# Side-chain swaps in a minibinder against a Kribbella MORN repeat protein

The target was a MORN repeat protein from Kribbella: MSTTRRGTWHCARVNEGQEGSALRVPDSELEFGPDLVMHYRGQPFTGIAFDVMEDGTRSELSYVDGLQHGPARDWDASGRLRAEDFWRTNVRHGVSRTYDENGAVISEQWWDHDTRVNAPPSDE

The starting minibinder was: MKRYFVLMVDGEPHIADLDELIDLVRELAPEQDFDAEEVIAEIREALADEDAPEYKVVVRLKSGPRRYIYLYPELP

Folding the sequences together gives this model.
């Protein structure tokens, strides 16, 4: 059984579960906080926020410390990926793509810190 | 009395009244590749019931996943 002591948690245990236990919460449970970042239960949110619409479509947004960071994705009701883009600290950075029902790319745009560009940006 | 609305632009939140928000939406639509009038209609529908405590307005992009505008009756 894990310990009942609150103050003894170490980075190693947090790191051990980090990849396999990323927090996933409904987007409706997030609030834009007084520090102007996204919060979950009063804390800056790190994890994946998801929405499931009445028509069965689904969306996911990735956050680190309450800032949008990493992939954002939309799926249709059949579970096919329809759109994705990539974010760094609340700005688009990387590719934005949409897909048809067969998974073929319909559109592709590249962003360098929210600026549309003609080639993949550097990761830096 | 005044409503404050938050729209993320270039990683920065924007605080606006309704008229300012509508102007900003129209200004951003060509660059962000969405239909301004569709988003404005969504905003007006979301604000039709003043008793709703939280608003999340969907912005449908033509070339990317959906986005959200977060509406607050006062600054958080």
């Amino acid at each position: 059984m894990s310990t009942t002591r609150r103050g003894t948690w170490h980075c190693a245990r947090v790191n051990e579960g980090q990849e396999g236990s990323a927090l996933r919460v409904p987007d409706s449970e997030l609030e834009f906080g007084p520090d102007l970042v996204m919060h979950y239960r009063g804390q800056p949110f790190t994890g994946i926020a998801f929405d499931v619409m009445e028509d069965g479509t689904r969306s996911e947004l990735s956050y680190v410390d309450g800032l949008q960071h990493g992939p954002a994705r939309d799926w249709d009701a059949s579970g096919r990926l329809r759109a994705e883009d990539f974010w760094r600290t609340n700005v688009r950075h990387g590719v934005s793509r949409t897909y048809d029902e067969n998974g073929a790319v319909i559109s592709e745009q590249w962003w360098d810190h929210d600026t549309r560009v003609n080639a993949p940006p550097s990761d830096e | 009395m005044k409503r404050y609305f938050v729209l993320m632009v270039d990683g920065e939140p924007h605080i606006a009244d309704l008229d300012e928000l509508i102007d900003l939406v129209r200004e951003l639509a060509p660059e962000q590749d969405f239909d301004a009038e569709e988003v404005i209609a969504e905003i007006r529908e979301a604000l039709a019931d003043e008793d709703a405590p939280e608003y999340k307005v969907v912005v449908r992009l033509k070339s990317g996943p959906r986005r959200y505008i977060y509406l607050y009756p006062e600054l958080p």

All structures and binding effects described here, however believable, were computed rather than measured.

## Step 1: Y68H

The first swap replaced binder Tyr68, a fourth-strand residue that hydrogen-bonded to target Asp51 and lay against target Leu61. Predicted binding after Y68H was much weaker. The variant could not be placed reliably on the target, perhaps because histidine was too short to serve both partners. The starting design remained the parent, the base for further swaps.

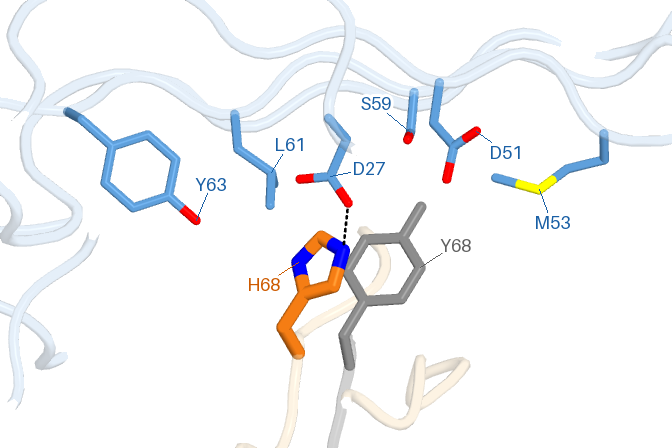
Y68H, with the old side chain in gray, the new one in orange and target residues, including Asp51 and Leu61, in blue. Each close-up shows one of several predicted models, with close polar atoms joined by dashes; the discussion ignores those that don't recur across predictions.

## Step 2: P30T and Y70I

Binder Pro30, in the first helix, had no lasting target contact, while Tyr70, in the fourth strand, rested on target Met38. With both swaps, the complex was expected to form far less readily, and they were dropped. No dependable binding arrangement emerged. Losing the aromatic ring may have mattered, but the two effects could not be separated.

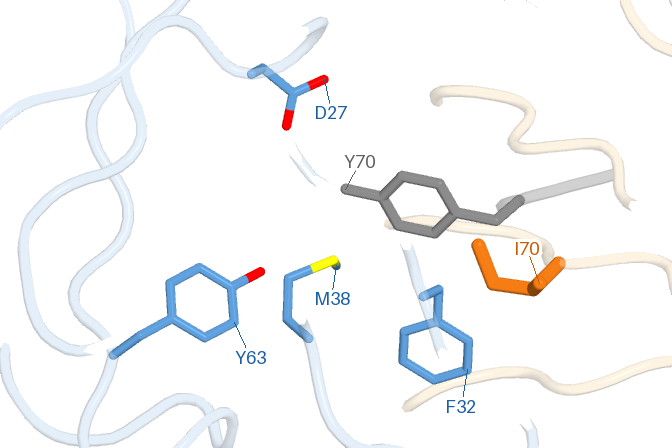
Y70I, shown with target Phe32 and Met38.

## Step 3: L61Q and S63H

In one binder loop, Leu61 grazed target Arg92 and Ser63 hydrogen-bonded to target Gln109. The double substitution enhanced predicted affinity and became the parent.

Gln61 hydrogen-bonded to target Asp85 and Arg92, while His63 kept the Gln109 bond and nestled against both Ser107 and Gln109. The binder also shifted, bringing its Tyr70 onto target Phe32 and its Tyr72 onto target Pro34. An amide, able to donate and accept hydrogen bonds, probably suited the charged pair better than leucine, though neither swap was tested alone.

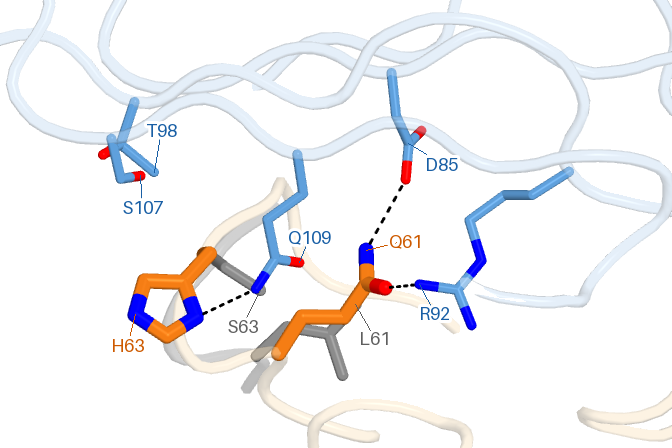
L61Q and S63H, shown with target Asp85, Arg92, Ser107 and Gln109.

## Step 4: V9F and E31Y

Binder Val9, in a loop, brushed target Asp114, and Glu31, in the first helix, brushed target Trp111 and Arg116. Under these swaps, modelled affinity moved downward, so the parent stayed. Phe9 only skimmed target Asn90, Val91 and Asp114, and Tyr31 only skimmed Trp111. Neither ring appeared to find a snug site.

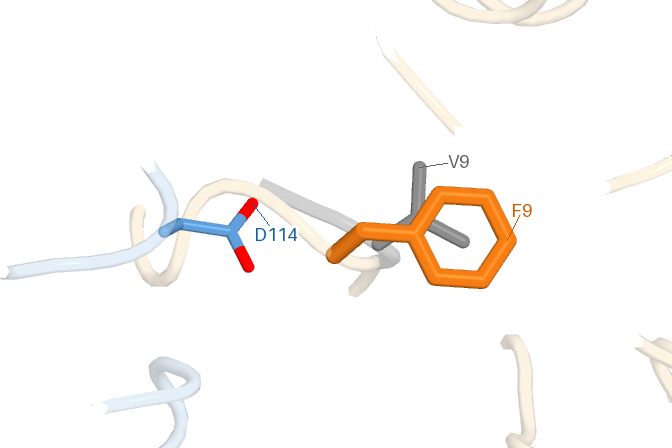
V9F in the double variant, shown with target Asp114.

## Step 5: V9F

Here binder Val9, with its faint contact to target Asp114, was replaced alone. With V9F introduced, binding was predicted to weaken, and the swap was set aside. Phe9 made only glancing contact with target Trp87 and Asp114. It was thus unfavorable even without E31Y, probably because it added bulk without close packing.

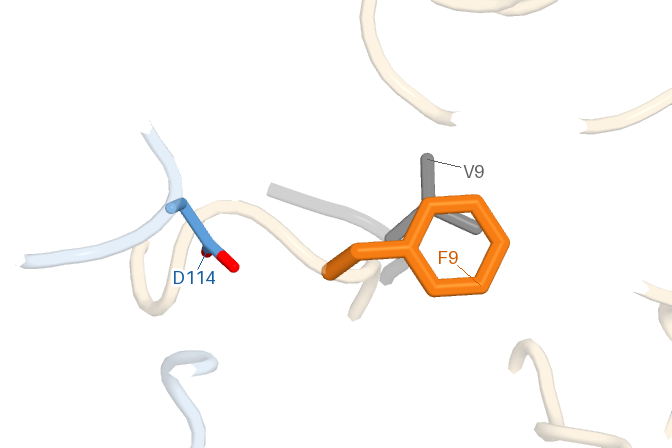
V9F alone, shown with target Asp114.

## Step 6: D10I and E31Y

Binder loop residue Asp10 lightly touched target Val91 and Asp114, as Glu31 did target Trp111 and Arg116. Relative to the parent, computed binding deteriorated sharply, and the pair was discarded. With no reliable placement of the binder, contacts could not show which swap was responsible.

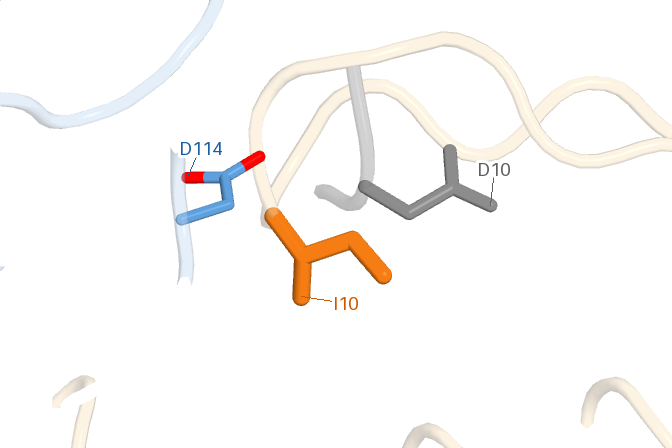
D10I, shown with target Asp114.

## Step 7: G11A and R66K

Both swaps lay in binder loops. Gly11 skirted target Asn90, Val91 and Asp114, while Arg66 leaned on target Met53 and made a backbone hydrogen bond to Asp74. Predicted binding after the swaps was stronger, and this variant became the parent.

Lys66 kept the backbone bond and hydrogen-bonded to target Ser59, whereas Ala11 merely grazed target Leu36. Elsewhere, binder Leu7 settled onto target Gly33 and Pro34, and binder Val9 onto target Phe32. That extra packing may explain the gain, which could not be assigned to either swap alone.

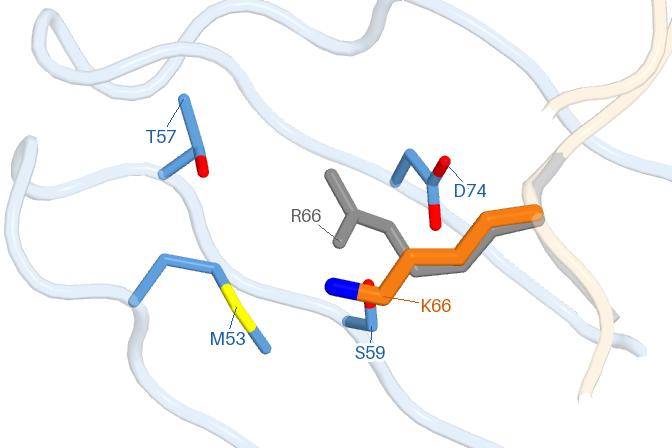
R66K, shown with target Met53, Ser59 and Asp74.

## Step 8: D33A and Y68F

Binder loop residue Asp33 had marginal contact with target Gln109 and Arg116, and Tyr68 still engaged target Asp51 and Leu61. With these swaps, the complex was expected to form less readily, so the parent was kept.

Ala33 made no lasting contact, and Phe68 stayed against Leu61 without the Asp51 hydrogen bond. Binder Gln32 lost its bond to target Arg92, and binder His63 traded its bond to target Gln109 for a backbone bond to Ser96. The missing tyrosine hydroxyl was a plausible cause, although D33A may have contributed.

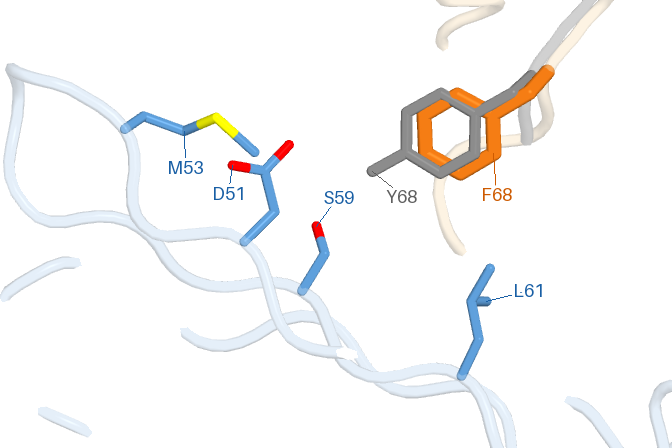
Y68F, shown with target Asp51 and Leu61.

## Step 9: L7F and V9T

Binder Leu7, in the first strand, covered target Phe32, Gly33 and Pro34, while Val9 sat against target Phe32, Trp87 and Asn90. The substitutions reduced predicted affinity and were not retained.

Phe7 now met target Phe32 and Leu36, and Thr9 touched and hydrogen-bonded to target Gln68. Binder Tyr70 regained target Met38, but binder Asp10 lost its packing against target Asp114. The new contacts apparently did not repay those given up.

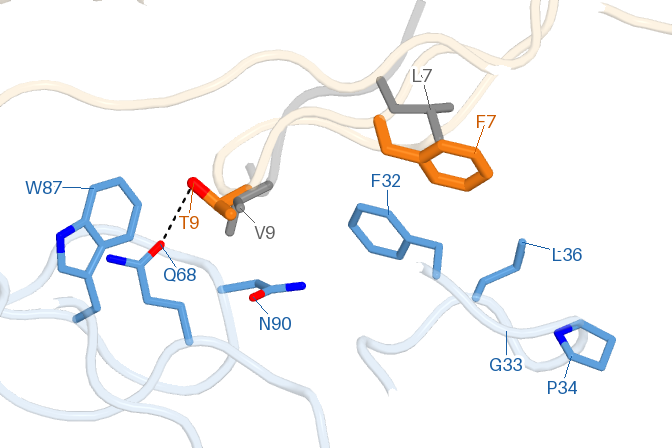
L7F and V9T, shown with target Phe32, Pro34, Leu36, Gln68 and Trp87.

## Step 10: D10E and P65V

Binder Asp10 lay against target Trp87 and the like-charged Asp114. Pro65, in a binder loop, rested across target strand residues Ala72 to Asp74 and Ala83 to Asp85. Under these swaps, modelled affinity fell steeply, and the parent stood.

Val65 kept those contacts and added a backbone hydrogen bond to Asp85, but Glu10 only brushed target Arg92. Binder Leu7 lost target Pro34, and binder Val9 lost target Phe32 and Asn90. Either swap could have caused this loosening, which probably outweighed the added bond.

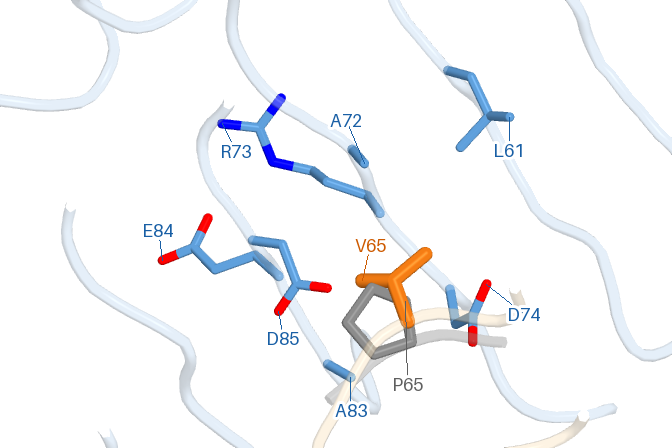
P65V, shown with target Ala72 to Asp74 and Ala83 to Asp85.

## Step 11: E54S

Binder Glu54 sat in a loop without persistent target contact. With E54S introduced, binding was predicted to weaken greatly, and the swap was rejected.

Ser54 also lacked a steady partner. Yet binder Leu7 left target Gly33 and Pro34, and binder Val9 left target Phe32, while Tyr70 regained target Met38. Direct contacts at position 54 did not explain the result; an effect on loop shape or charge balance was possible.

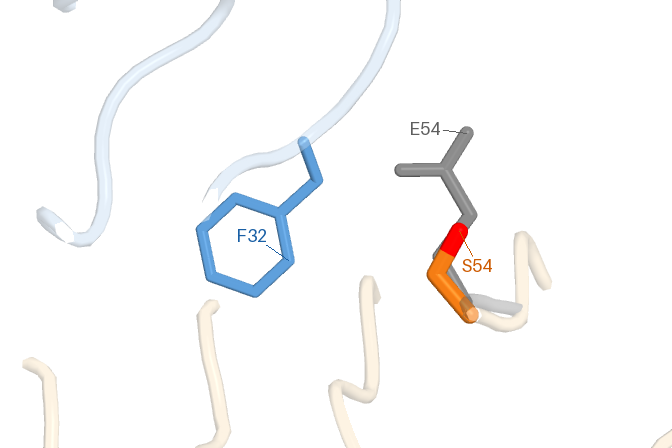
E54S, with the old binder laid onto the new pose and target Phe32 drawn.

## Step 12: D10N

Binder Asp10 still touched target Trp87 and Asp114, holding two negative charges close together. Relative to the parent, computed binding improved with D10N, which was carried forward.

Asn10 kept both contacts and hydrogen-bonded to Asp114. Target Arg92 also exchanged its bond with binder Gln32 for a backbone bond with binder Glu31. A neutral amide of nearly the same shape probably turned repulsion into attraction without disturbing the fit.

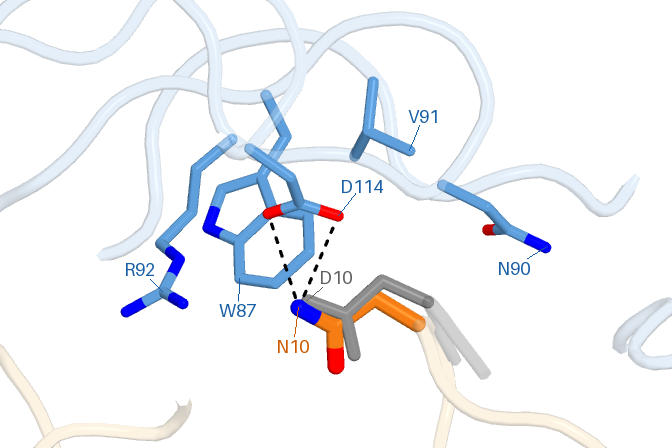
D10N, shown with target Trp87, Arg92 and Asp114.

## Step 13: Y70F

Binder Tyr70 rested against target Phe32, and this swap removed only its hydroxyl. Predicted binding after Y70F was much weaker, so tyrosine stayed. No trustworthy complex emerged. The hydroxyl seemed to matter, but it had shown no hydrogen bond to the target, so the contacts left the reason open.

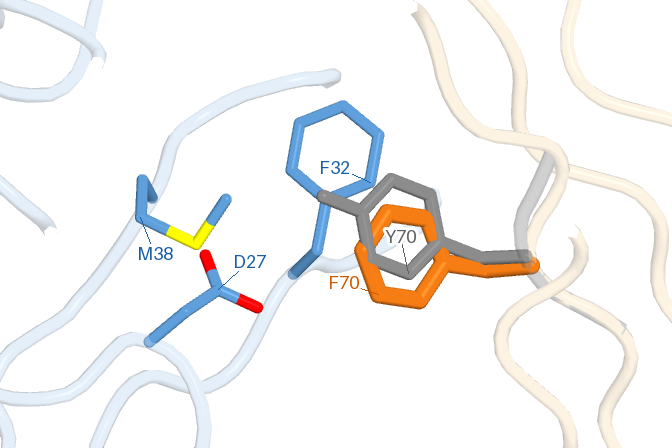
Y70F laid onto the earlier design's pose, with target Asp27, Phe32 and Met38.

## Step 14: F5A and E31Y

Binder Phe5, in the first strand, had no stable target contact, and Glu31 made a backbone hydrogen bond to target Arg92. With both swaps, the complex was expected to form far less readily, and neither was kept.

Ala5 likewise found no partner, and Tyr31 merely grazed target Trp111. Binder Leu7, Val9 and Tyr70 changed contacts as in step 11. Phe5 may have supported the binder's fold, but E31Y, never tested alone, could also have been responsible.

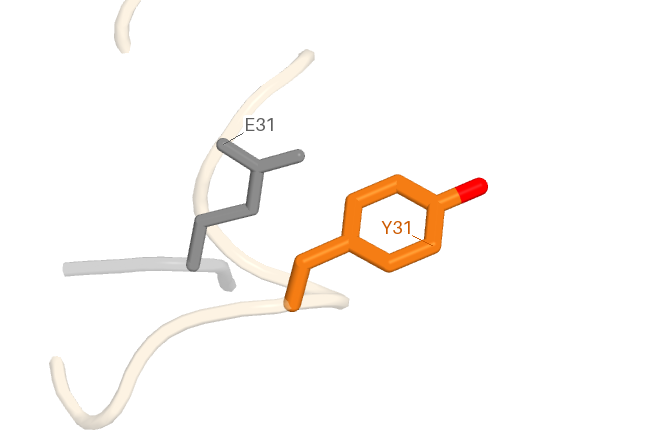
E31Y, with no target residue near enough to be drawn.

## Step 15: P65T

Binder Pro65 still spanned target Ala72 to Asp74 and Ala83 to Asp85. The P65T substitution reduced predicted affinity and was dropped.

Thr65 kept those contacts and added backbone and side-chain hydrogen bonds to Asp85. However, binder Gln61 lost its own bond to Asp85, binder Glu31 its bond to target Arg92, and binder Val9 its contact with target Phe32. Proline's rigidity may have positioned the wider interface, a reading also consistent with step 10.

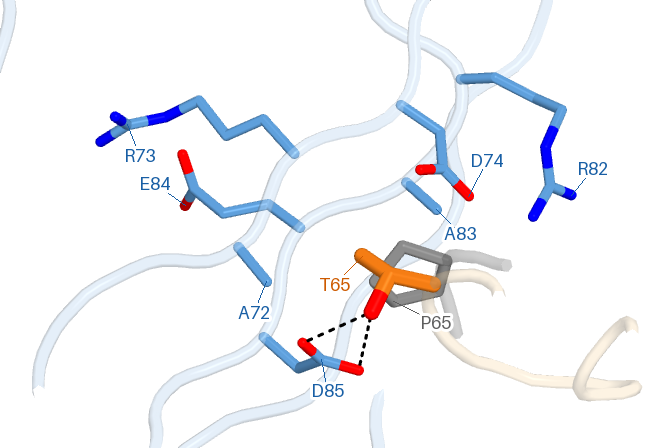
P65T, shown with target Ala72, Asp74, Ala83 and Asp85.

## Step 16: Y70H

Binder Tyr70, lying against target Phe32, was exchanged for a smaller, more polar ring. Under Y70H, modelled affinity moved far downward, leaving the parent in place.

His70 only brushed target Met38. Binder Gln32 recovered its bond to target Arg92, but binder Leu7 lost target Gly33 and Pro34, and Val9 lost target Phe32. Together with Y70F, this suggested that a ring alone was insufficient and that tyrosine's full length mattered.

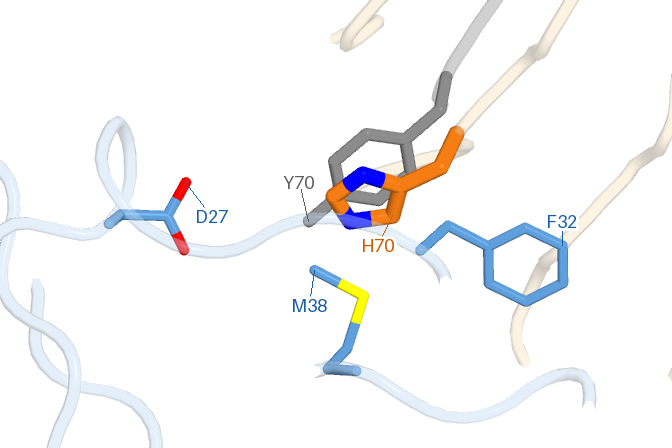
Y70H, shown with target Asp27, Phe32 and Met38.

## Step 17: V9S

Binder Val9 nestled among target Phe32, Trp87 and Asn90. With V9S introduced, binding was predicted to weaken greatly, and valine was retained.

Ser9 held only Trp87. Binder Leu7 lost target Gly33, while binder Glu31 and Gln61 lost their respective bonds to target Arg92 and Asp85. Taken with the phenylalanine and threonine variants, this pointed to a site suited to a compact, nonpolar side chain.

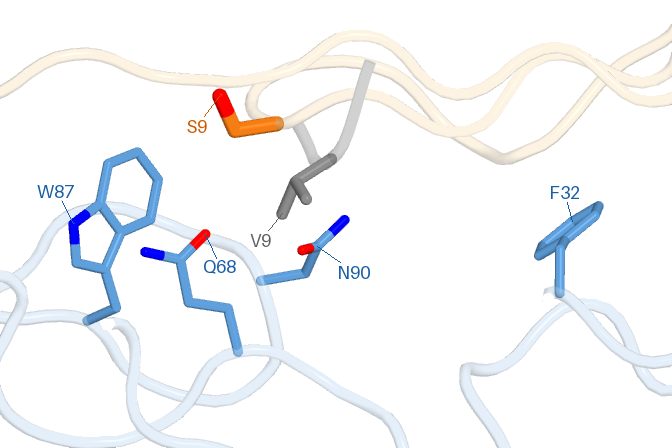
V9S, shown with target Phe32, Trp87 and Asn90.

## What this target wants from a binder

The best design came from step 12 and carried D10N, G11A, L61Q, S63H and R66K. It was predicted to bind far better than the start, with a confidently modelled interface.

Its sequence was: MKRYFVLMVNAEPHIADLDELIDLVRELAPEQDFDAEEVIAEIREALADEDAPEYKVVVRQKHGPKRYIYLYPELP

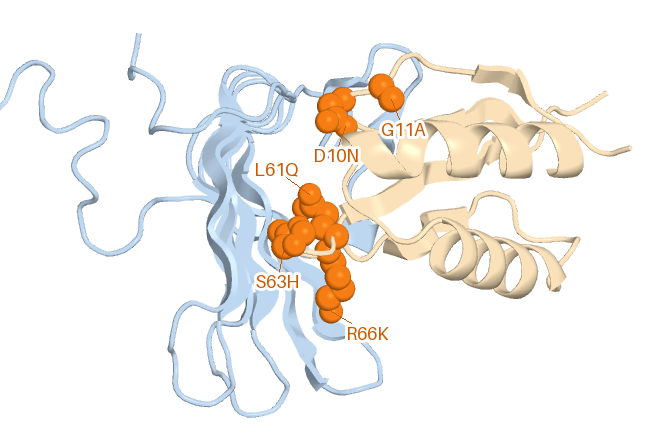
The final complex, with the target in pale blue, the binder in pale orange and side chains that differ from the start as orange spheres.

Around target Phe32, the predictions favored close packing from binder Leu7, a compact nonpolar Val9 and specifically tyrosine at position 70. On the target's strands, they favored a rigid Pro65 and a Tyr68 that reached both target Asp51 and Leu61.

Charged target residues were best met by complementary binder groups: neutral Asn10 beside Asp114, Gln61 bridging Asp85 and Arg92, and the unvaried Lys56 forming salt bridges with Asp27 and Asp51. Binder His63 lay against target Ser107 and Gln109, and Lys66 held a backbone bond to target Asp74. Among the retained swaps, only D10N was assessed alone.

The predictions argued against an acidic side chain beside target Asp114, bulky or polar replacements for binder Val9, and replacing binder Pro65, Tyr68 or Tyr70. They also favored preserving existing packing over adding a hydrogen bond at its expense, and caution even with residues such as binder Glu54 that made no steady contact with the target.